The site on this anaerobic benzoate catabolism transcriptional regulator, from Bacteroidota, posed a problem of mixed chemistry. An antibody had to cover hydrophobic side chains on two helical stretches and the loop between them, while accommodating nearby charges of both signs. Every structure and outcome described here was computed, with effects on binding estimated from modelled interfaces rather than measured.

Target sequence: MLANHLGKTTRNRRKELGIAQPHLAELAKVSTNTLCKLELGQRDPSLDVMKKLAEALGLELKIKVKKIVNGQ

Starting antibody Fv: VH: EVQLVQSGRGLVRPGGSLRLSCAASGFTSSLLVMSWVRQGPGMGLEWVSTILNFNGFTYYVDSVKGRFTISRDNSKDTLFLHMTSLRAEDTAVYYCAKVAPGPSFPPNLDSWGQGTLVTVSS VL: DIVMTQSPSTLSASVGDRVTITCRASQSIGTDLAWYQQKPGKAPKLLMYKASNLHTGVPSRFSGSGSGTEFTLTISSLQTDDFATYYCQKHSITRLTFGPGTKVEIK

The predicted pose of the binder on its target:
């Protein structure tokens, strides 16, 4: 599910940087509860929350044209 | 171990400009957060500015906002403080410092440069 | 904005004395406090982080305690190397705040 993927990506990047959840929440200007639920995959975040977290973690949000793969 | 080596002293007239540099060497992969801290003659330590290398966010003490710019050379592990509109009260020894890596957040400054004296005087 | 204060501003002591320095925060900061030592003409050195954890290489005669708004740094038996100025500092990812310092001088 997208929520689980976003949660795992957020947690993995945060841990890579060595940042505790309360400090990332402060940096991104989101509540610690929101960040905790997001990292557990318990709720789809709003676009605003994802933008704030991506900016704080030094990540980009991108929308790409889907490549169509022809069957063999 | 990270070593921080700063640029030499500066003498500038009020209203002038100066750029300080701080070169990191050694175990530089841990340089996630860096700061400038200054100390006026006979005074205590005053935080000046911080840069978060992983996202590019910068922070300044109010007294230097609009006059000082912290930046970093992405291709070299060098921190800069670009100072403009300098005033007599900016006279201080300026230290660069780095934050300890990993779970030691919130930041503590575990390595410091040797200091750069900046004198703003007519 | 959080104000940090330290007491005493100056402390005279002899080698072997037990020395205690106090740092107070205007609001609760949990255990988000560091201590630094600075000798004249030298850069500060990190002594303690998270109120009570010794930084690597710091002698065990240094200890820290406290949480919330009141913190102490203790030197159990003062040595000649310990005459210096000590600063507390509130941890923050975005803004750092130092106390005004406590100078420990030879009696």
């Amino acid at each position: 599910m997208l929520a689980n993927h976003l949660g795992k990506t957020t947690r993995n990047r945060r841990k890579e940087l060595g940042i505790a959840q309360p400090h990332l929440a402060e940096l991104a200007k989101v509540s610690t509860n929101t960040l905790c639920k997001l990292e557990l995959g318990q709720r789809d975040p709003s676009l605003d929350v994802m933008k704030k977290l991506a900016e704080a973690l030094g990540l980009e949000l991108k929308i790409k044209v889907k490549k169509i793969v022809n069957g063999q | 171990e990270v070593q921080l080596v700063q640029s030499g002293r500066g003498l500038v007239r009020p209203g002038g400009s100066l750029r300080l540099s701080c070169a990191a060497s050694g175990f530089t992969s841990s340089l996630l957060v860096m700061s400038w801290v200054r100390q006026g003659p006979g005074m205590g330590l005053e935080w000046v500015s911080t840069i978060l290398n992983f996202n590019g966010f910068t922070y300044y003490v109010d007294s230097v906002k609009g006059r000082f710019t912290i930046s970093r050379d992405n291709s070299k592990d060098t921190l800069f403080l670009h100072m403009t509109s300098l005033r007599a009260e900016d006279t201080a020894v300026y230290y660069c410092a780095k934050v300890a890596p990993g779970p030691s957040f919130p930041p503590n400054l575990d390595s410091w440069g040797q200091g750069t004296l900046v004198t703003v005087s007519s | 904005d959080i104000v940090m204060t330290q007491s005493p501003s100056t402390l005279s002591a002899s080698v072997g004395d037990r020395v205690t320095i106090t740092c107070r925060a205007s609001q609760s900061i949990g255990t988000d406090l560091a201590w630094y030592q600075q000798k004249p003409g030298k850069a500060p050195k990190l002594l303690m982080y998270k109120a009570s954890n010794l930084h690597t290489g710091v002698p065990s005669r240094f200890s820290g305690s406290g949480s919330g708004t009141e913190f102490t740094l203790t030197i159990s038996s003062l040595q000649t190397d310990d005459f210096a100025t000590y600063y507390c500092q509130k941890h923050s990812i975005t803004r750092l705040t130092f106390g005004p310092g406590t100078k420990v001088e030879i009696k």

Heavy- and light-chain residues carry the prefixes H: and L: and are numbered sequentially along each chain; unprefixed residues belong to the target. In the starting model, CDR-H2 covered L17, I19, L27, E55 and A56, while CDR-H3 lay against G18, I19 and H23. Each mutant was built from, and compared with, the best design so far, termed the incumbent.

The CDR-H1 change H:L32T was predicted to be roughly neutral. The leucine had packed against L17, whereas the shorter threonine found no lasting partner, and H:F105 lost its packing on G18. These contacts therefore seemed dispensable, and the starting design remained the incumbent.

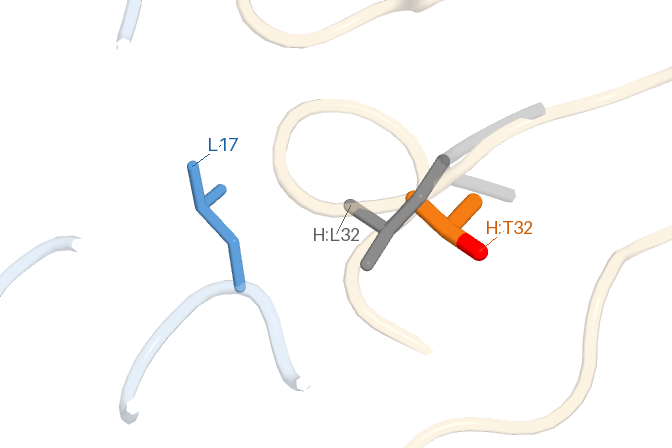
H:L32T beside L17, with the old side chain in gray, the new one in orange and the target in blue. Dashes in these pictures mark polar contacts in a single prediction; the description keeps to bonds found in a majority of the models.

H:L32I + H:L52W + H:F57N + H:G102L gave a large predicted loss. No reliable complex emerged, so only the former contacts could be examined. H:L52 and H:F57 had both rested on L27, with the phenylalanine also covering E55 and A56. Enlarging one and making the other small and polar may have spoiled this hydrophobic fit, although the changes near L17 and G18 could also have contributed.

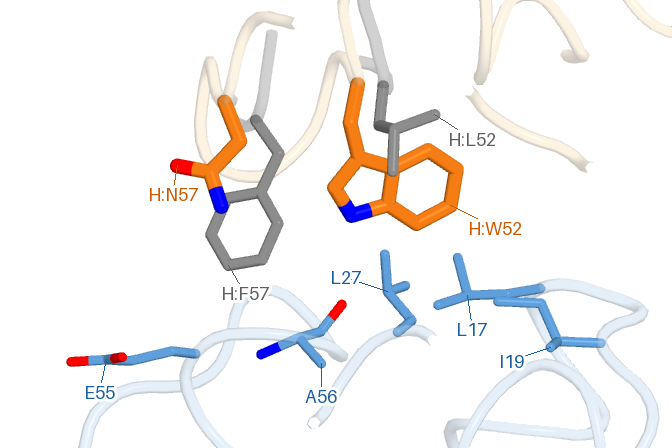
H:F57N and H:L52W, laid onto the earlier pose, with L17, I19, L27, E55 and A56.

With H:P103E + H:N108I + L:D32W + L:T94S, the modelled interaction became stronger. In CDR-H3, a proline that had only grazed G18 gave way to a glutamate forming a salt bridge with K15. The CDR-L1 tryptophan packed against H23, which the aspartate had hardly reached, and the CDR-L3 serine turned a marginal contact into a hydrogen bond with E26. H:I108 made no persistent contact, and H:F105 stopped packing on G18 and I19. Charge pairing, aromatic packing and hydrogen bonding were all plausible contributors, but none was isolated. All four changes were carried forward.

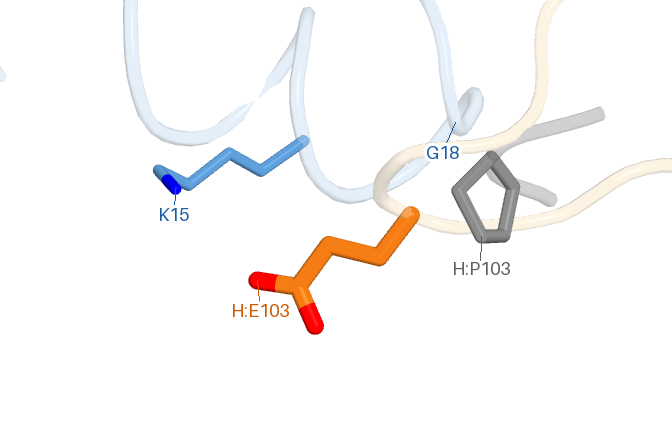
H:P103E with K15 and G18.

The mutant H:F57K + H:E103D + H:F105Y + L:H91N was predicted to bind more weakly. Lysine gave up the phenylalanine's packing on E55 and A56 and formed no steady salt bridge in return, despite the nearby acid. Aspartate retained the bridge to K15, while the other two positions stayed peripheral. The lost aromatic cover was a likely cost, though not a separable one.

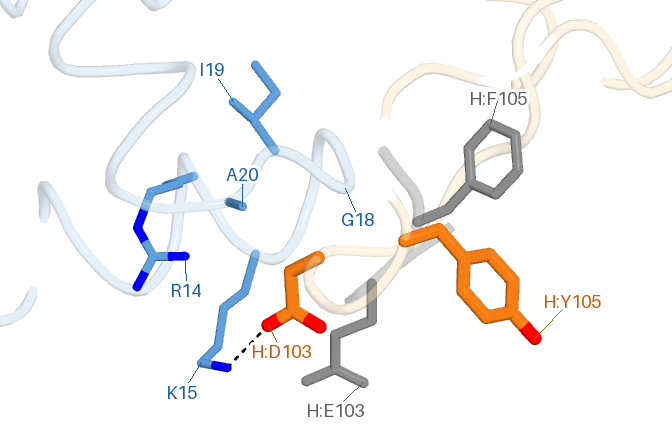
H:E103D and H:F105Y near R14, K15, G18, I19 and A20.

H:L32R + H:P106I + L:S92L + L:I93A was predicted to be strongly deleterious. The antibody could not be placed with confidence. L:I93 had packed on H23 and L27, a span that alanine would struggle to fill, and arginine introduced a charge where leucine had met L17. The other changes put branched hydrocarbon at the edge of H23 and E26. Any of these might have disturbed the fit.

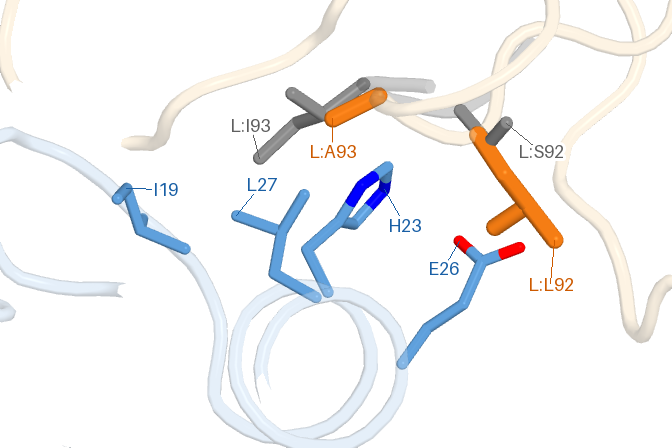
L:I93A and L:S92L with I19, H23, E26 and L27.

For H:N55M + H:F57H + H:Y59F + L:I93L, the modelled interaction was much weaker. Again no dependable binding geometry was found. H:N55 had hydrogen-bonded to the backbone of A56, a role methionine could not readily fill, and histidine offered E55 and A56 a smaller, more polar ring. The changes at H:59 and L:93, both beside L27, were chemically milder, but their effects could not be resolved.

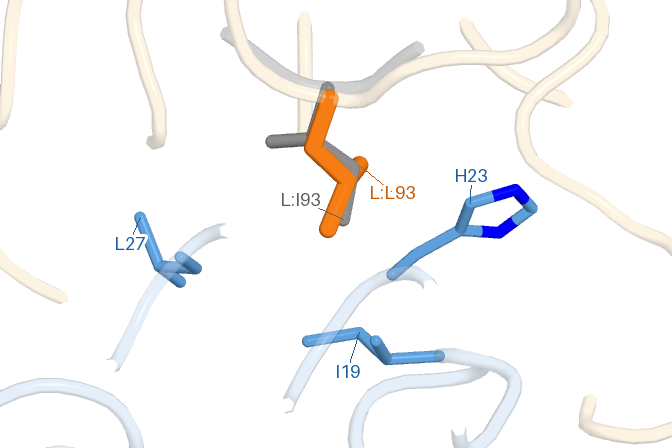
L:I93L with I19, H23 and L27.

H:P107A + L:I93E produced a predicted loss. The proline's packing on H23 disappeared, and the glutamate exchanged the isoleucine's contacts with H23 and L27 for a position against E26, where like charges probably repelled. H:F105 moved onto H23, but the distant salt bridge between H:E103 and K15 was lost, suggesting a wider disturbance.

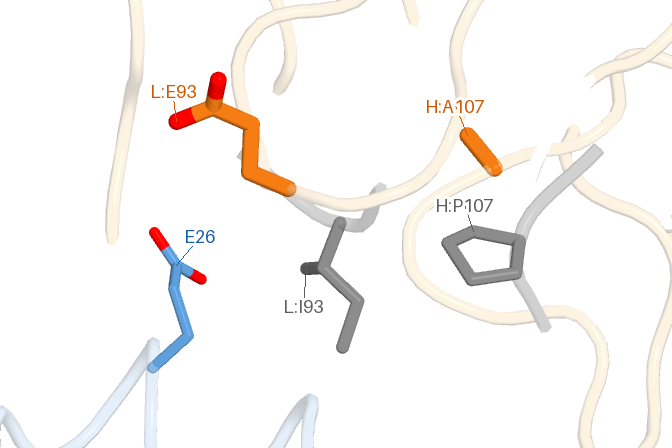
L:I93E and H:P107A near E26, with the old binder laid onto the new pose.

H:P101L + L:I93L brought a predicted gain. H:L101 packed against G18, where the proline had made no regular contact; glycine, lacking a side chain, allows a close approach to the backbone. L:L93 kept the contacts with H23 and L27 and also reached I19, perhaps because leucine branches farther from the main chain than isoleucine. H:L32 no longer packed on L17. The pair entered the incumbent, showing that L:I93L could belong to an improved design despite its earlier appearance in a much poorer one.

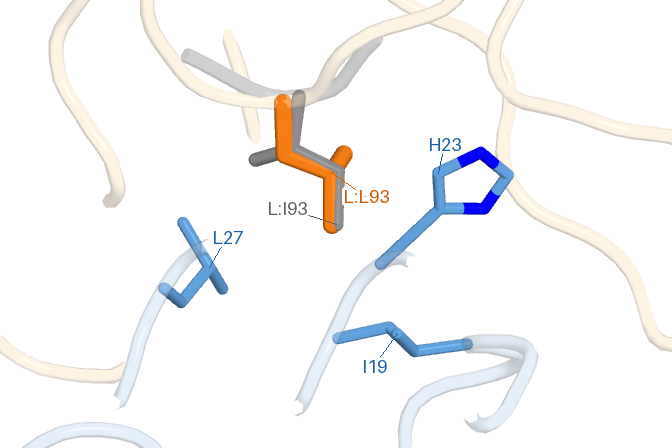
L:I93L among I19, H23 and L27.

The single CDR-L3 change L:H91L was predicted to be deleterious. Histidine and leucine alike only brushed H23, so direct contact explained little. Elsewhere, L:W32 lost its packing on P22 while H:L32 regained L17, hinting at a shift across the interface.

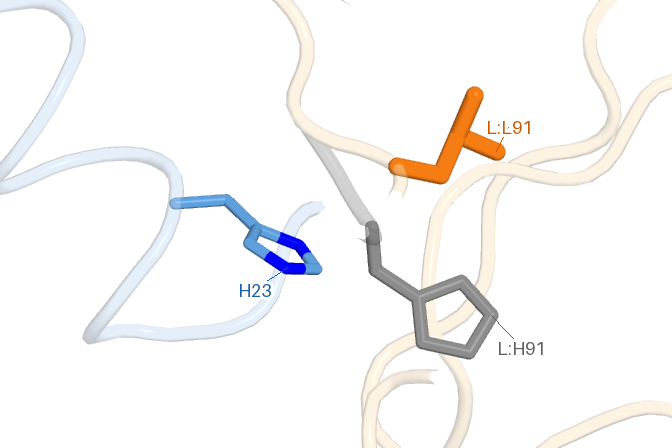
L:H91L beside H23.

At the same position, L:H91N weakened the modelled interaction. Asparagine lost even the slight contact with H23, and L:L93 withdrew from I19, although H:L32 returned to L17 and H:E103 gained a salt bridge with R14. Since both a hydrophobic and a polar replacement fared worse, the histidine ring may have helped to position the neighbouring loops.

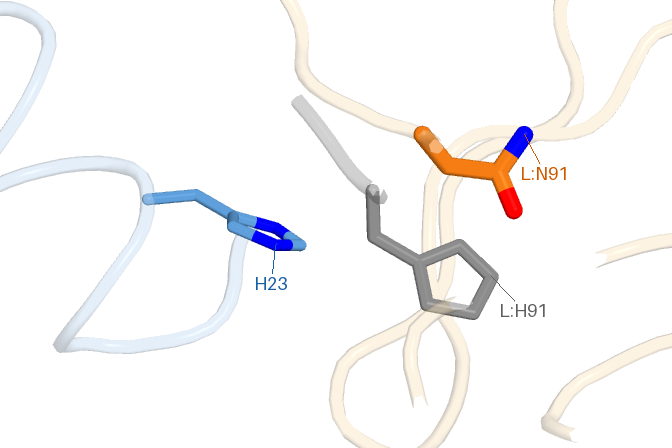
L:H91N beside H23.

A large predicted loss followed H:N55Y + H:F57S + H:G102P + H:P107F. The modelling yielded no credible arrangement of the complex. The changes removed the asparagine bonded to A56, the ring over E55 and A56, and the proline against H23. In addition, H:G102 had formed a main-chain hydrogen bond with G18, which proline, being rigid and lacking an amide hydrogen, might not sustain.

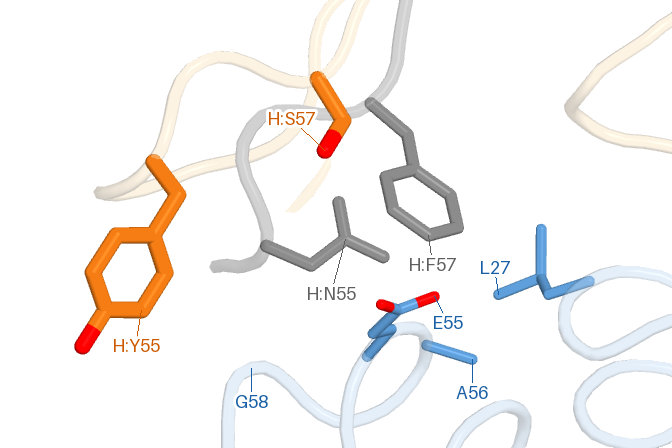
H:N55Y and H:F57S, laid onto the earlier pose, with L27, E55, A56 and G58.

The light-chain mutant L:W32H + L:S92Y was predicted to bind far more weakly. Tryptophan had covered P22 and H23, whereas the smaller histidine held no steady contact. Tyrosine lay against E26 but did not reproduce the serine's hydrogen bond, and L:L93 lost I19. This edge of the site appeared to suit a broad ring at L:32 and a compact hydroxyl at L:92, although the changes were not tested apart.

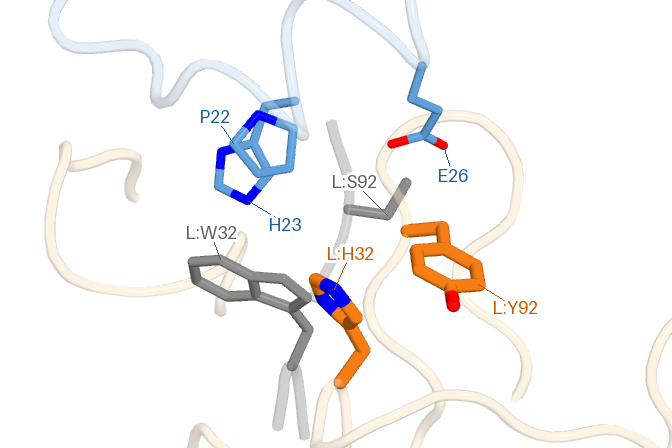
L:S92Y and L:W32H with P22, H23 and E26.

H:F54L + L:S94M greatly weakened the modelled interaction. With no trustworthy complex to inspect, the explanation rested on what had been removed. H:F54 had spanned L17 and I19, and leucine may have been too small or the wrong shape to do so. Methionine, meanwhile, lacked the hydroxyl that had bonded to E26.

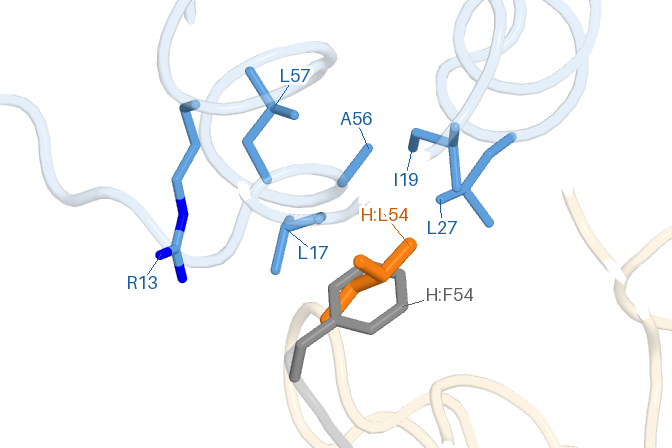
H:F54L with R13, L17, I19, L27, A56 and L57.

H:P106G, in CDR-H3, was predicted to be beneficial. Neither residue did more than skim H23, but H:E103 gained a salt bridge with R14, a main-chain hydrogen bond with G18 and packing against A20. Replacing a rigid proline with glycine presumably let the loop settle more closely against the target. The change was retained, even though the hydrogen bond from L:S94 to E26 was lost.

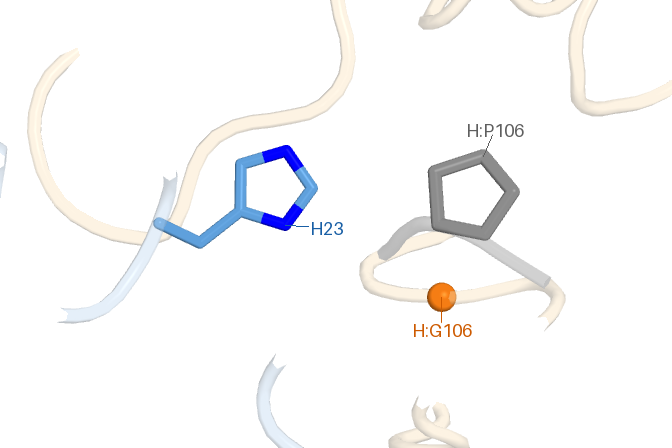
H:P106G beside H23.

The CDR-H2 pair H:F54T + H:Y59K resulted in a predicted loss. Threonine only grazed R13, L17 and G58, where phenylalanine had packed on L17 and I19. Lysine preserved the tyrosine's contact with L27 but placed a positive charge near K29. H:F57 gained L27, yet H:N55 lost both its packing and its hydrogen bond at A56. Reduced hydrophobic cover and charge repulsion could each have contributed.

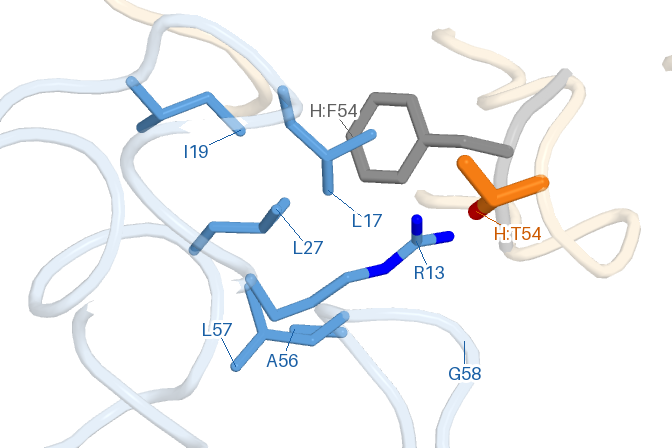
H:F54T with R13, L17, I19, L27, A56, L57 and G58.

The best design overall thus carried H:P101L + H:P103E + H:P106G + H:N108I + L:D32W + L:I93L + L:T94S. Its interface was modelled with confidence, and it was predicted to bind far more tightly than the starting antibody.

Final antibody Fv: VH: EVQLVQSGRGLVRPGGSLRLSCAASGFTSSLLVMSWVRQGPGMGLEWVSTILNFNGFTYYVDSVKGRFTISRDNSKDTLFLHMTSLRAEDTAVYYCAKVALGESFGPILDSWGQGTLVTVSS VL: DIVMTQSPSTLSASVGDRVTITCRASQSIGTWLAWYQQKPGKAPKLLMYKASNLHTGVPSRFSGSGSGTEFTLTISSLQTDDFATYYCQKHSLSRLTFGPGTKVEIK

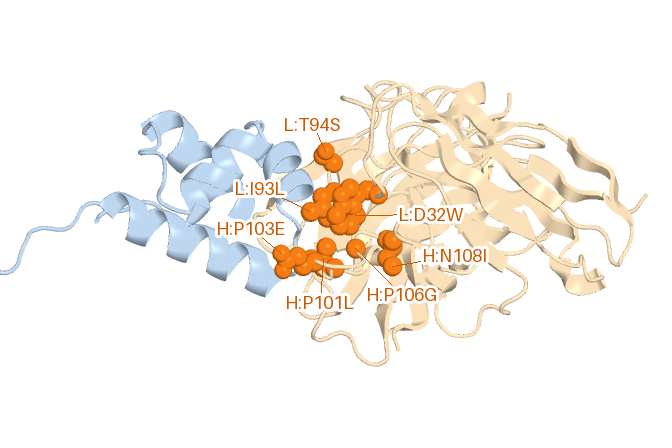
The final complex, with the target in pale blue, the binder in pale orange and the side chains that differ from the start as orange spheres.

Taken together, the predictions favored hydrophobic cover at the centre of the site: H:F54 on L17 and I19, H:L52 and H:Y59 on L27, and L:L93 between I19 and L27. Alongside these, H:F57 covered E55 and A56, and H:N55 bonded to the A56 backbone. P22 and H23 suited a large aromatic at L:32, with H:P107 also against H23. The charged margins called for complementary partners, namely an acid at H:103 for R14 and K15, and L:K90 and L:S92 for E26. Glycine at H:102 and H:106 accompanied a close approach of CDR-H3 to the G18 backbone.

The predictions disfavored replacing L:H91 with leucine or asparagine, despite its slight contact. They also argued against shrinking the aromatics at H:54, H:57 and L:32, and against placing an acid beside E26 or a base beside K29, although these latter lessons rested on mutants with several changes at once.